The target is holo-[acyl-carrier-protein] synthase from Ignavibacteriota: MVEGVGIDIIEVSRIQKSIEDYGELFKDKVFTREEKAYCSEKPFPYQHYAARFAAKEAFSKATGTGWNDTFSWQEVEVINEASGKPYLRLRGLALKNVGRKRVFLSLSHSGDYVAAVVVIEG

The starting binder is a nanobody (VHH): DVQLVESGGGSVQAGGSLRLSCAASGKLSSSYAMGWFRQAPGKEREGVAAGNRRTGETYYADSVKGRFTVSLDNAENTVYLQMNSLKPEDTALYYCAADRSSVQSLFVRKEADYWGQGTQVTVSS

Backbone model:
């Protein structure tokens, strides 16, 4: 049974601007070391950063709890399979919040926009 | 409803200091982040500094890091911005903002549940 759905849409240019304006502090707070490595080796790294930001926002909305002290950005990690298929790896309080439920992620990109949908199924 | 009221703006010479304050009137959940944005004439509004009221975590734009300090008084629902070593490029209308999302999301989206009216800061060379 679906127990939560979250969606987020963000402009790639907003993520690029935020990285430029807030530097490594922004990247270090939002993205894991593995995520930064993955995104930075891509020809268009800001699109991949934007996708990860949107995915984590969508997850936060799907839980119904939000970010505020329930879990951190670092506990929700976007991983790509060899096929390119993305999924969420959860740790800490994010994992405890989900428990035994299944979490699904879908990403899409069009022009300057990235969209992420997260479904939590119990 | 919640109203945010800024004070402490004014004119100062380059190298000087100012301290801004923003008080929330009404009930503001402790889950809200509070922070400061600024907008110079002809420029897009940009995030300056913010704090997570629950954790005390602070966040700064690179352009002000080391010069500005944000602090929170949760008992008084007030956020402060201490601005040191002011430069002419810091001249702007400074807005207080409060939002239910994370500080990072507030700065990325530049959208908040509540905005103040703004207080002018002018730094002359």
């Amino acid at each position: 049974m679906v127990e939560g759905v979250g969606i987020d849409i963000i402009e790639v240019s907003r993520i690029q601007k935020s990285i430029e304006d807030y530097g490594e502090l922004f990247k270090d707070k939002v993205f894991t070391r593995e995520e930064k490595a993955y995104c930075s080796e891509k020809p268009f790294p800001y699109q991949h950063y934007a996708a990860r930001f949107a995915a984590k926002e969508a997850f936060s909305k799907a839980t119904g709890t939000g970010w505020n002290d329930t879990f951190s950005w670092q506990e929700v990690e976007v991983i790509n399979e060899a096929s390119g298929k993305p999924y969420l790896r959860l740790r800490g309080l994010a994992l405890k919040n989900v428990g035994r439920k299944r979490v699904f992620l879908s990403l899409s990109h069009s022009g300057d926009y990235v969209a992420a949908v997260v479904v939590i199924e119990g | 409803d919640v109203q945010l009221v800024e004070s402490g703006g004014g004119s100062v010479q380059a190298g000087g200091s100012l301290r801004l304050s923003c008080a929330a009137s009404g009930k503001l959940s402790s889950s809200y982040a509070m922070g400061w944005f600024r907008q110079a004439p002809g420029k897009e509004r940009e995030g300056v500094a913010a704090g997570n009221r629950r954790t005390g975590e602070t966040y700064y734009a690179d352009s002000v890091k080391g010069r500005f300090t944000v602090s929170l008084d949760n008992a008084e629902n007030t956020v402060y911005l201490q601005m040191n070593s002011l430069k002419p490029e810091d001249t702007a209308l400074y807005y207080c903002a409060a939002d239910r999302s994370s500080v990072q999301s507030l700065f990325v989206r530049k959208e908040a549940d509540y905005w103040g009216q703004g207080t002018q800061v002018t730094v002359s060379s």

The site on the target is mostly helical. It offers nonpolar and aromatic side chains (I15, Y22, L25, F26, V30, F53, W73) among charged ones (R14, D21, K29, E57), along with a strand carrying D8, I9 and I10 and a loop carrying W67, N68 and D69. The binder meets it mainly through CDR2 and CDR3.

Numbering runs sequentially along each chain and follows no antibody scheme. Every structure here is modelled, and every verdict on binding is a prediction drawn from such models, not a measurement. Each mutant is built on, and compared with, the best design so far, the incumbent.

## Mutant 1: S31R+Y59F

Q: Does S31R+Y59F compromise recognition of the target?

A: No, recognition is predicted to improve, and this mutant becomes the incumbent. In CDR1, R31 rests against target N68, where serine makes a backbone hydrogen bond. In CDR2, F59 keeps tyrosine's contacts with target Y22, L25 and F26 but leaves K29. Shedding a hydroxyl may suit that nonpolar patch, though either change could be responsible.

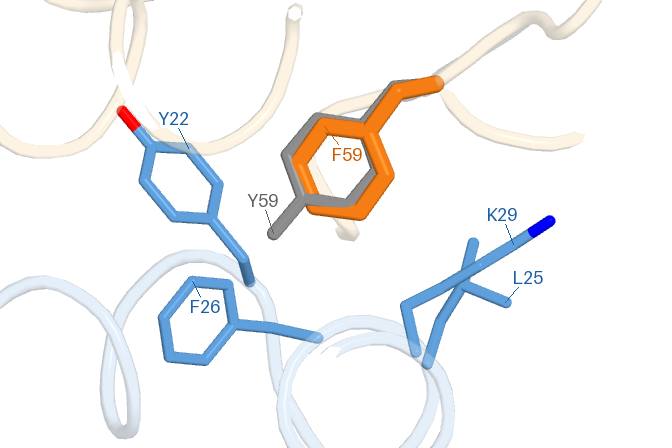
Y59F beside target Y22, L25, F26 and K29, with the old side chain gray, the new one orange and target residues blue. Throughout, dashed lines are the polar contacts of just the one model drawn; the description keeps to bonds found in a majority of the models.

## Mutant 2: Q104Y

Q: Is Q104Y positive, negative or null for affinity?

A: Positive, by prediction, so Y104 is carried forward. Glutamine at this CDR3 position touches target F26, V30 and W73 and hydrogen-bonds to W73. Tyrosine gives up that bond, keeps the packing and also reaches target K29. A broad ring probably covers this largely hydrophobic surface better than an amide does.

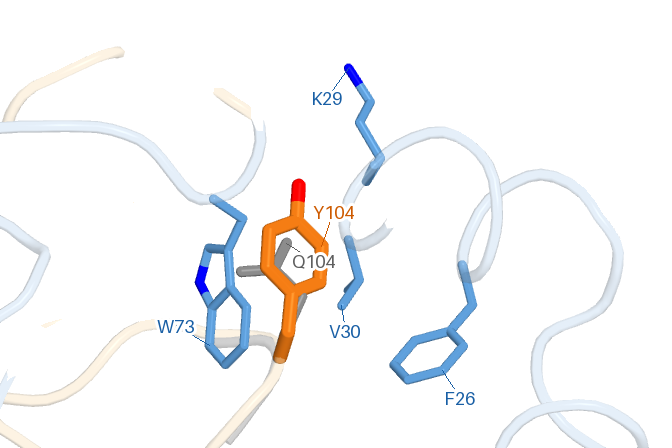
Q104Y with target F26, K29, V30 and W73.

## Mutant 3: F107I+R109W

Q: Gain, loss or no change from F107I+R109W?

A: A large predicted loss, and the incumbent stays. In its CDR3, F107 lies against target Y22, while R109 forms salt bridges with target D8 and E57 and a hydrogen bond to the I9 backbone. The mutant cannot be placed reliably on the target, so there are no new contacts to explain the loss or assign it to either change.

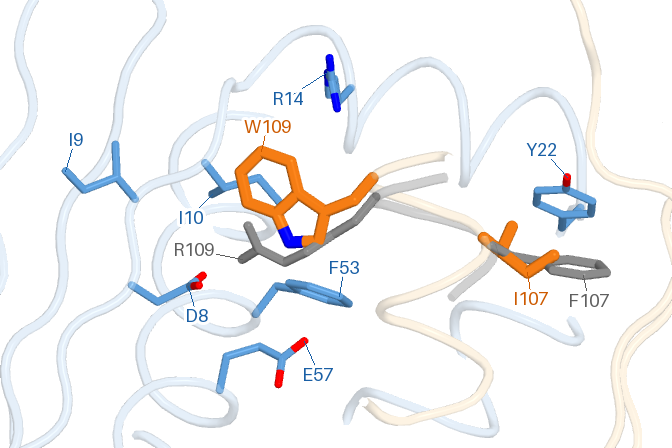
F107I+R109W with target residues including D8, I9, Y22 and E57.

## Mutant 4: S102G+R109F

Q: Does S102G+R109F make this nanobody a weaker binder?

A: Yes, far weaker in the model, and neither change is kept. In CDR3, S102 touches target W67 and W73 and hydrogen-bonds to W73, whereas glycine only grazes N68. F109 lies against target I10 and F53 but cannot replace arginine's polar bonds. Lost tryptophan contacts, a looser loop and acidic groups left without a partner are all possible causes.

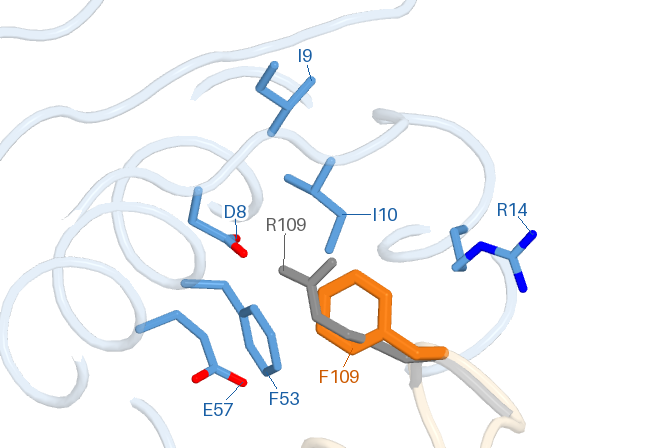
R109F with target D8, I9, I10, R14, F53 and E57.

## Mutant 5: R31F+S101E

Q: Would R31F+S101E hurt how this binder sticks to the target?

A: Yes, it is predicted to hurt, so the incumbent stands. Binder R31 and CDR3's S101 each make a backbone hydrogen bond to target N68. In the mutant, F31 simply leans on N68, and E101 sits near target E57. Repulsion between the glutamates is a plausible cost, although the lost bonds may also matter.

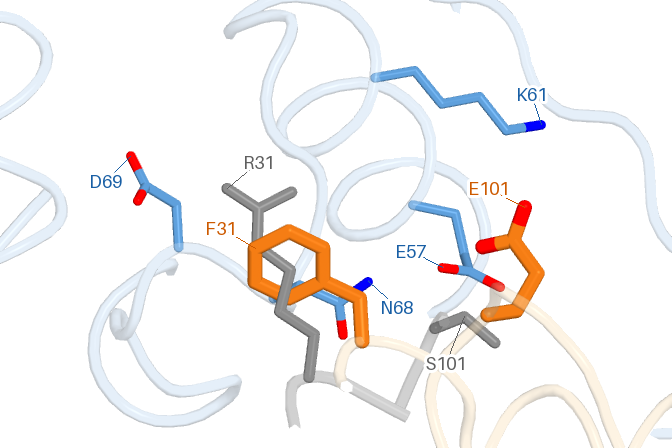
R31F+S101E with target E57, K61, N68 and D69.

## Mutant 6: S102A+Y104W

Q: Does S102A+Y104W compromise recognition of the target?

A: Yes, predicted recognition is severely compromised, and the mutant is dropped. A102 still touches target W67 and W73 but has no hydroxyl to bond with W73. W104 leaves target W73 and extends to Y22 and L25, while binder F59 loses target F26. The larger ring may intrude on F59's patch, but its effect is not separated from alanine's.

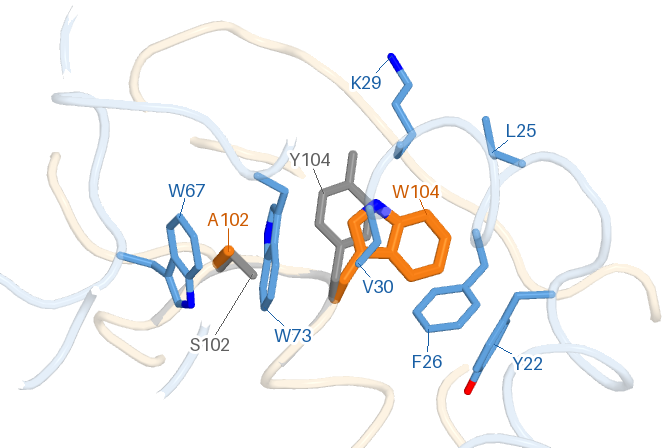
S102A+Y104W with target Y22, L25, F26, K29, V30, W67 and W73.

## Mutant 7: S102P

Q: How does S102P rate for affinity: positive, negative or null?

A: Negative, as modelled, so serine stays. Proline preserves the packing against target W67 and W73 but loses the hydrogen bond to W73, and binder F59 slips off target L25. This lone change suggests that packing is only part of serine's contribution. Its hydroxyl may matter, or proline's rigid backbone may strain the loop.

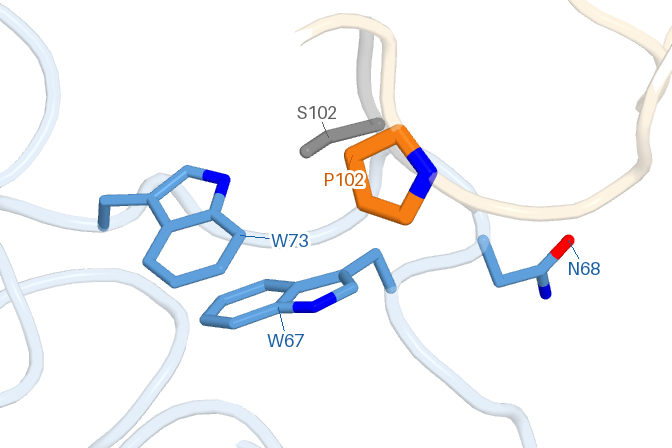
S102P with target W67, N68 and W73.

## Mutant 8: R54A+V108A

Q: Does R54A+V108A bring a gain, a loss or no change?

A: A computed loss, leaving the incumbent in place. In CDR2, A54 still touches target D69 but lacks arginine's salt bridge to it and hydrogen bond to the N68 backbone. In CDR3, V108 contacts target R14, F26 and F53, while alanine retains only F53. Both truncations remove interactions, so either could account for the result.

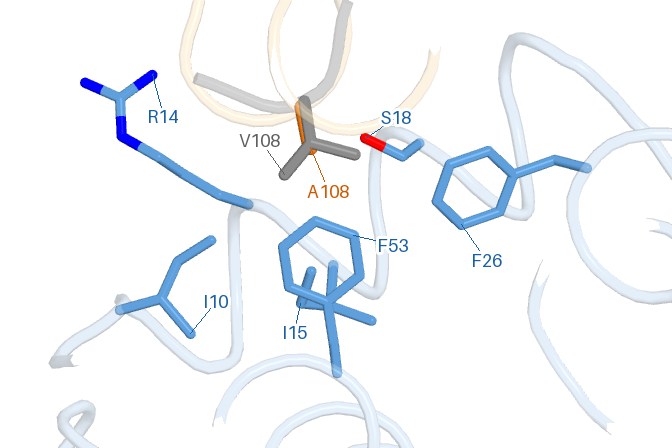
V108A with target I10, R14, I15, S18, F26 and F53.

## Mutant 9: R109Y

Q: Does R109Y make this a weaker binder of the target?

A: No, predicted binding is about the same, and the incumbent keeps arginine. Tyrosine gives up the salt bridges to target D8 and E57 and the bond to the I9 backbone. In exchange, it hydrogen-bonds to D8 and lies against I10, F53 and E57. A positive charge thus appears dispensable here, perhaps because packing and a polar link to D8 together compensate.

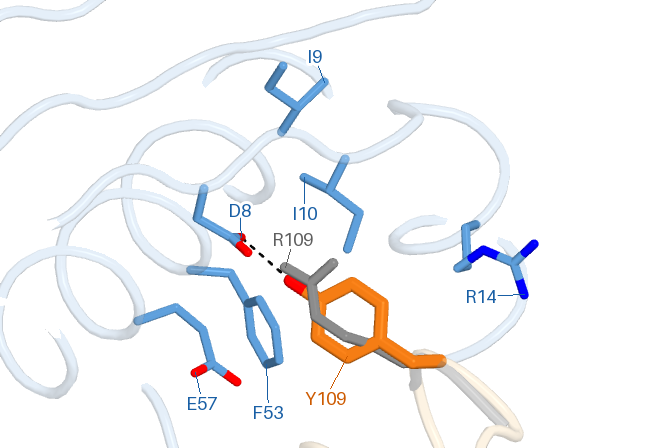
R109Y with target D8, I9, I10, R14, F53 and E57.

## Mutant 10: V108I

Q: Would V108I hurt the binder's hold on the target?

A: Yes, it is predicted to hurt badly, and valine is retained. Isoleucine keeps the backbone hydrogen bond to target R14 and the packing with R14, F26 and F53, and even adds I15. These contacts do not explain the loss. One possibility is that the space fits valine closely and an extra carbon crowds it.

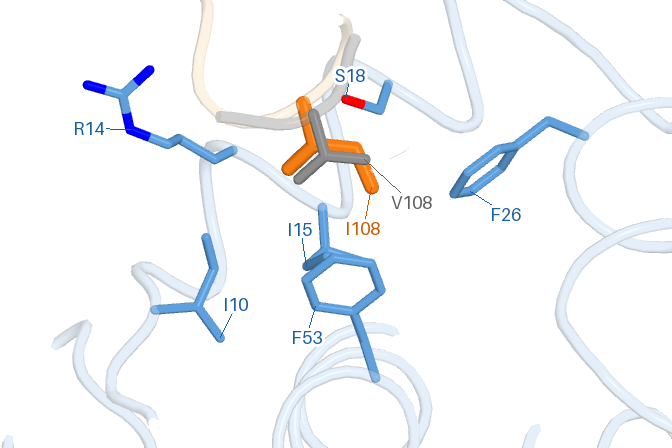
V108I with target I10, R14, I15, S18, F26 and F53.

## Mutant 11: R54W+S105H

Q: Is recognition of the target compromised by R54W+S105H?

A: Yes, modelled recognition suffers, and the incumbent holds. W54 merely brushes target N68, forfeiting arginine's hydrogen bond there and its salt bridge to D69. In CDR3, H105 keeps serine's hydrogen bond to target E57 and adds packing, but binder S102 loses its packing on target W73. The cost could lie in the missing charge pair or in histidine's bulk.

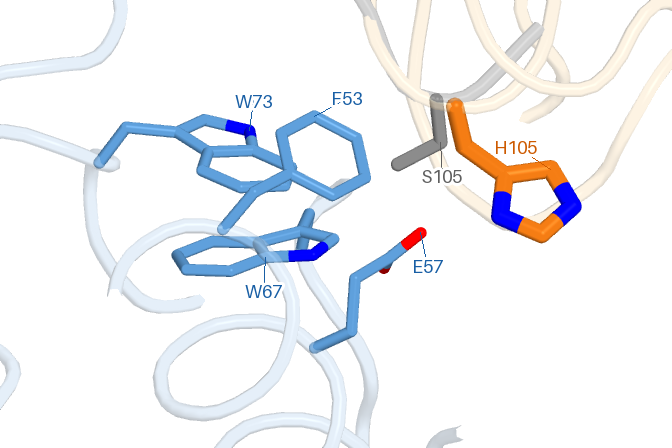
S105H with target F53, E57, W67 and W73.

## Mutant 12: D99N

Q: Positive, negative or null for affinity: where does D99N fall?

A: Most likely null, by prediction, and the change is not adopted. This CDR3 aspartate has only a glancing contact with target N68, and asparagine makes no lasting contact. The position seems too peripheral for its charge to matter much.

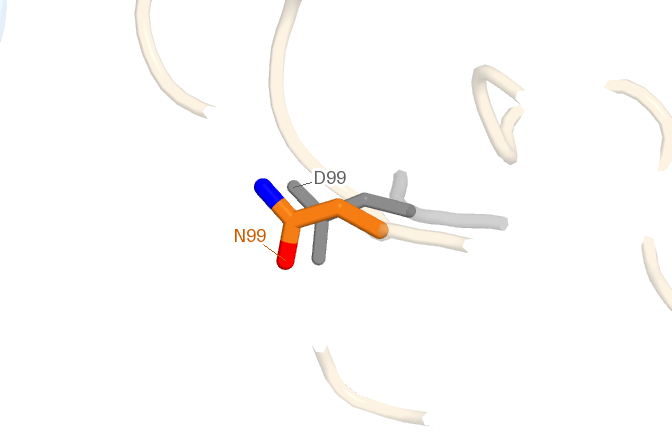
D99N, with no target residue near enough to be drawn.

## Mutant 13: S102G+Y104S

Q: Gain, loss or no change from S102G+Y104S?

A: A large loss in the model, so both changes are discarded. G102 loses serine's hold on target W67 and W73. S104 retains target W73 but no longer reaches F26, K29 or V30. Binder F59 and R109 pick up target K29 and I10 respectively, apparently too little to offset what the two smaller residues leave uncovered.

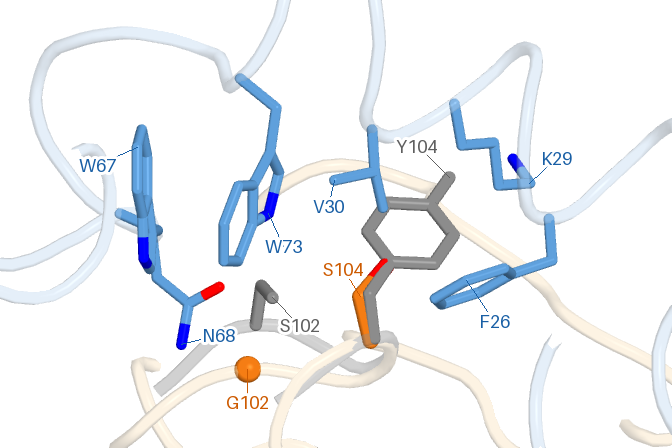
S102G+Y104S with target F26, K29, V30, W67, N68 and W73.

## Mutant 14: S105T+F107L

Q: Does S105T+F107L make this nanobody a weaker binder?

A: No, it is predicted to be a far stronger one, and it becomes the incumbent. T105 keeps the hydrogen bond to target E57 and now packs against it too. L107 preserves phenylalanine's packing and backbone hydrogen bond with target Y22. Elsewhere, binder R109 regains target I10, and the binder's own E57 loses its salt bridge to target K29. Threonine's methyl may fill a gap, and leucine may fit more comfortably, but neither is tested alone.

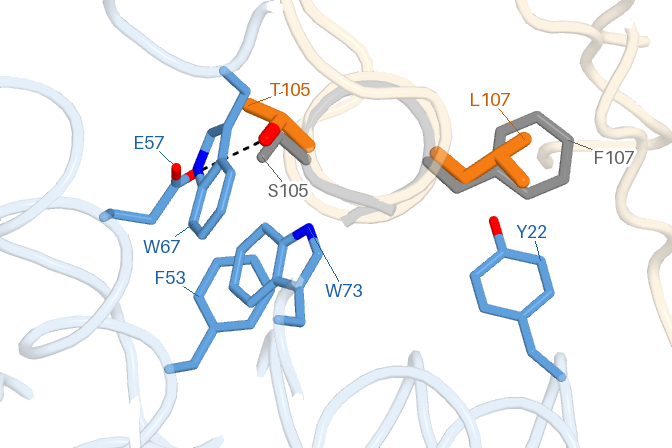
S105T+F107L with target Y22, F53, E57, W67 and W73.

## Mutant 15: N52L+S102K

Q: Would N52L+S102K hurt how this binder sticks?

A: Yes, it is expected to hurt a great deal, and the incumbent remains. In CDR2, neither N52 nor L52 holds a steady contact with the target. K102 touches target W67, as serine does, and adds a hydrogen bond to the N68 backbone, while binder T105 loses its packing on target E57. These shifts hardly explain so large a loss. Lysine may displace CDR3, or leucine may disturb CDR2.

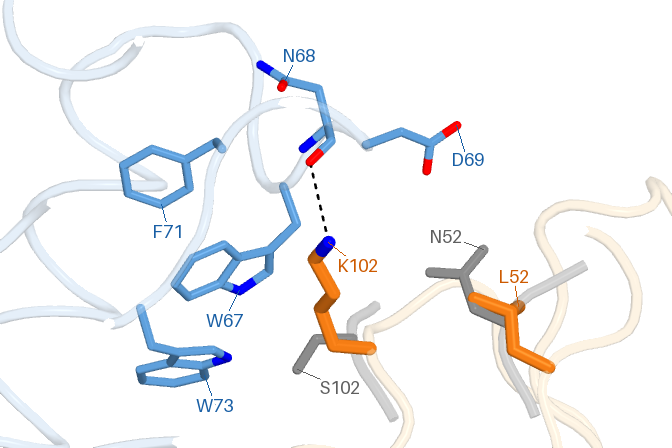
N52L+S102K with target W67, N68, D69, F71 and W73.

## What the target wants

The best design carries S31R+Y59F+Q104Y+S105T+F107L, has a confidently modelled interface and is predicted to bind far better than the start.

Its sequence is: DVQLVESGGGSVQAGGSLRLSCAASGKLSSRYAMGWFRQAPGKEREGVAAGNRRTGETFYADSVKGRFTVSLDNAENTVYLQMNSLKPEDTALYYCAADRSSVYTLLVRKEADYWGQGTQVTVSS

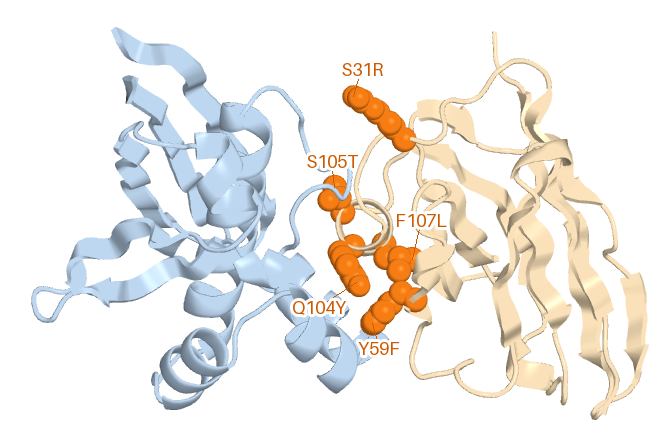
The final complex, with the target pale blue, the binder pale orange and side chains that differ from the start as orange spheres.

The predictions favor closely sized hydrophobic side chains over the target's helices. Binder F59 covers target Y22, L25 and F26, and binder Y104 covers F26, K29, V30 and W73. Binder L107 rests on target Y22, and binder V108 fits against R14, F26 and F53. Of the adopted changes, only Q104Y shows its benefit in isolation.

Around that core, they favor small hydroxyl-bearing residues, with serine at binder position 102 beside target W67 and threonine at 105 bonded to target E57. Position 109 appears to want a polar partner for target D8, and arginine and tyrosine serve about equally.

The clearest changes to avoid are V108I and S102P, each unfavorable alone. Paired changes argue more tentatively against other replacements of binder S102, tryptophan or serine at 104, alanine at 108, phenylalanine or tryptophan at 109, removing R54, and placing an acid at 101 near target E57.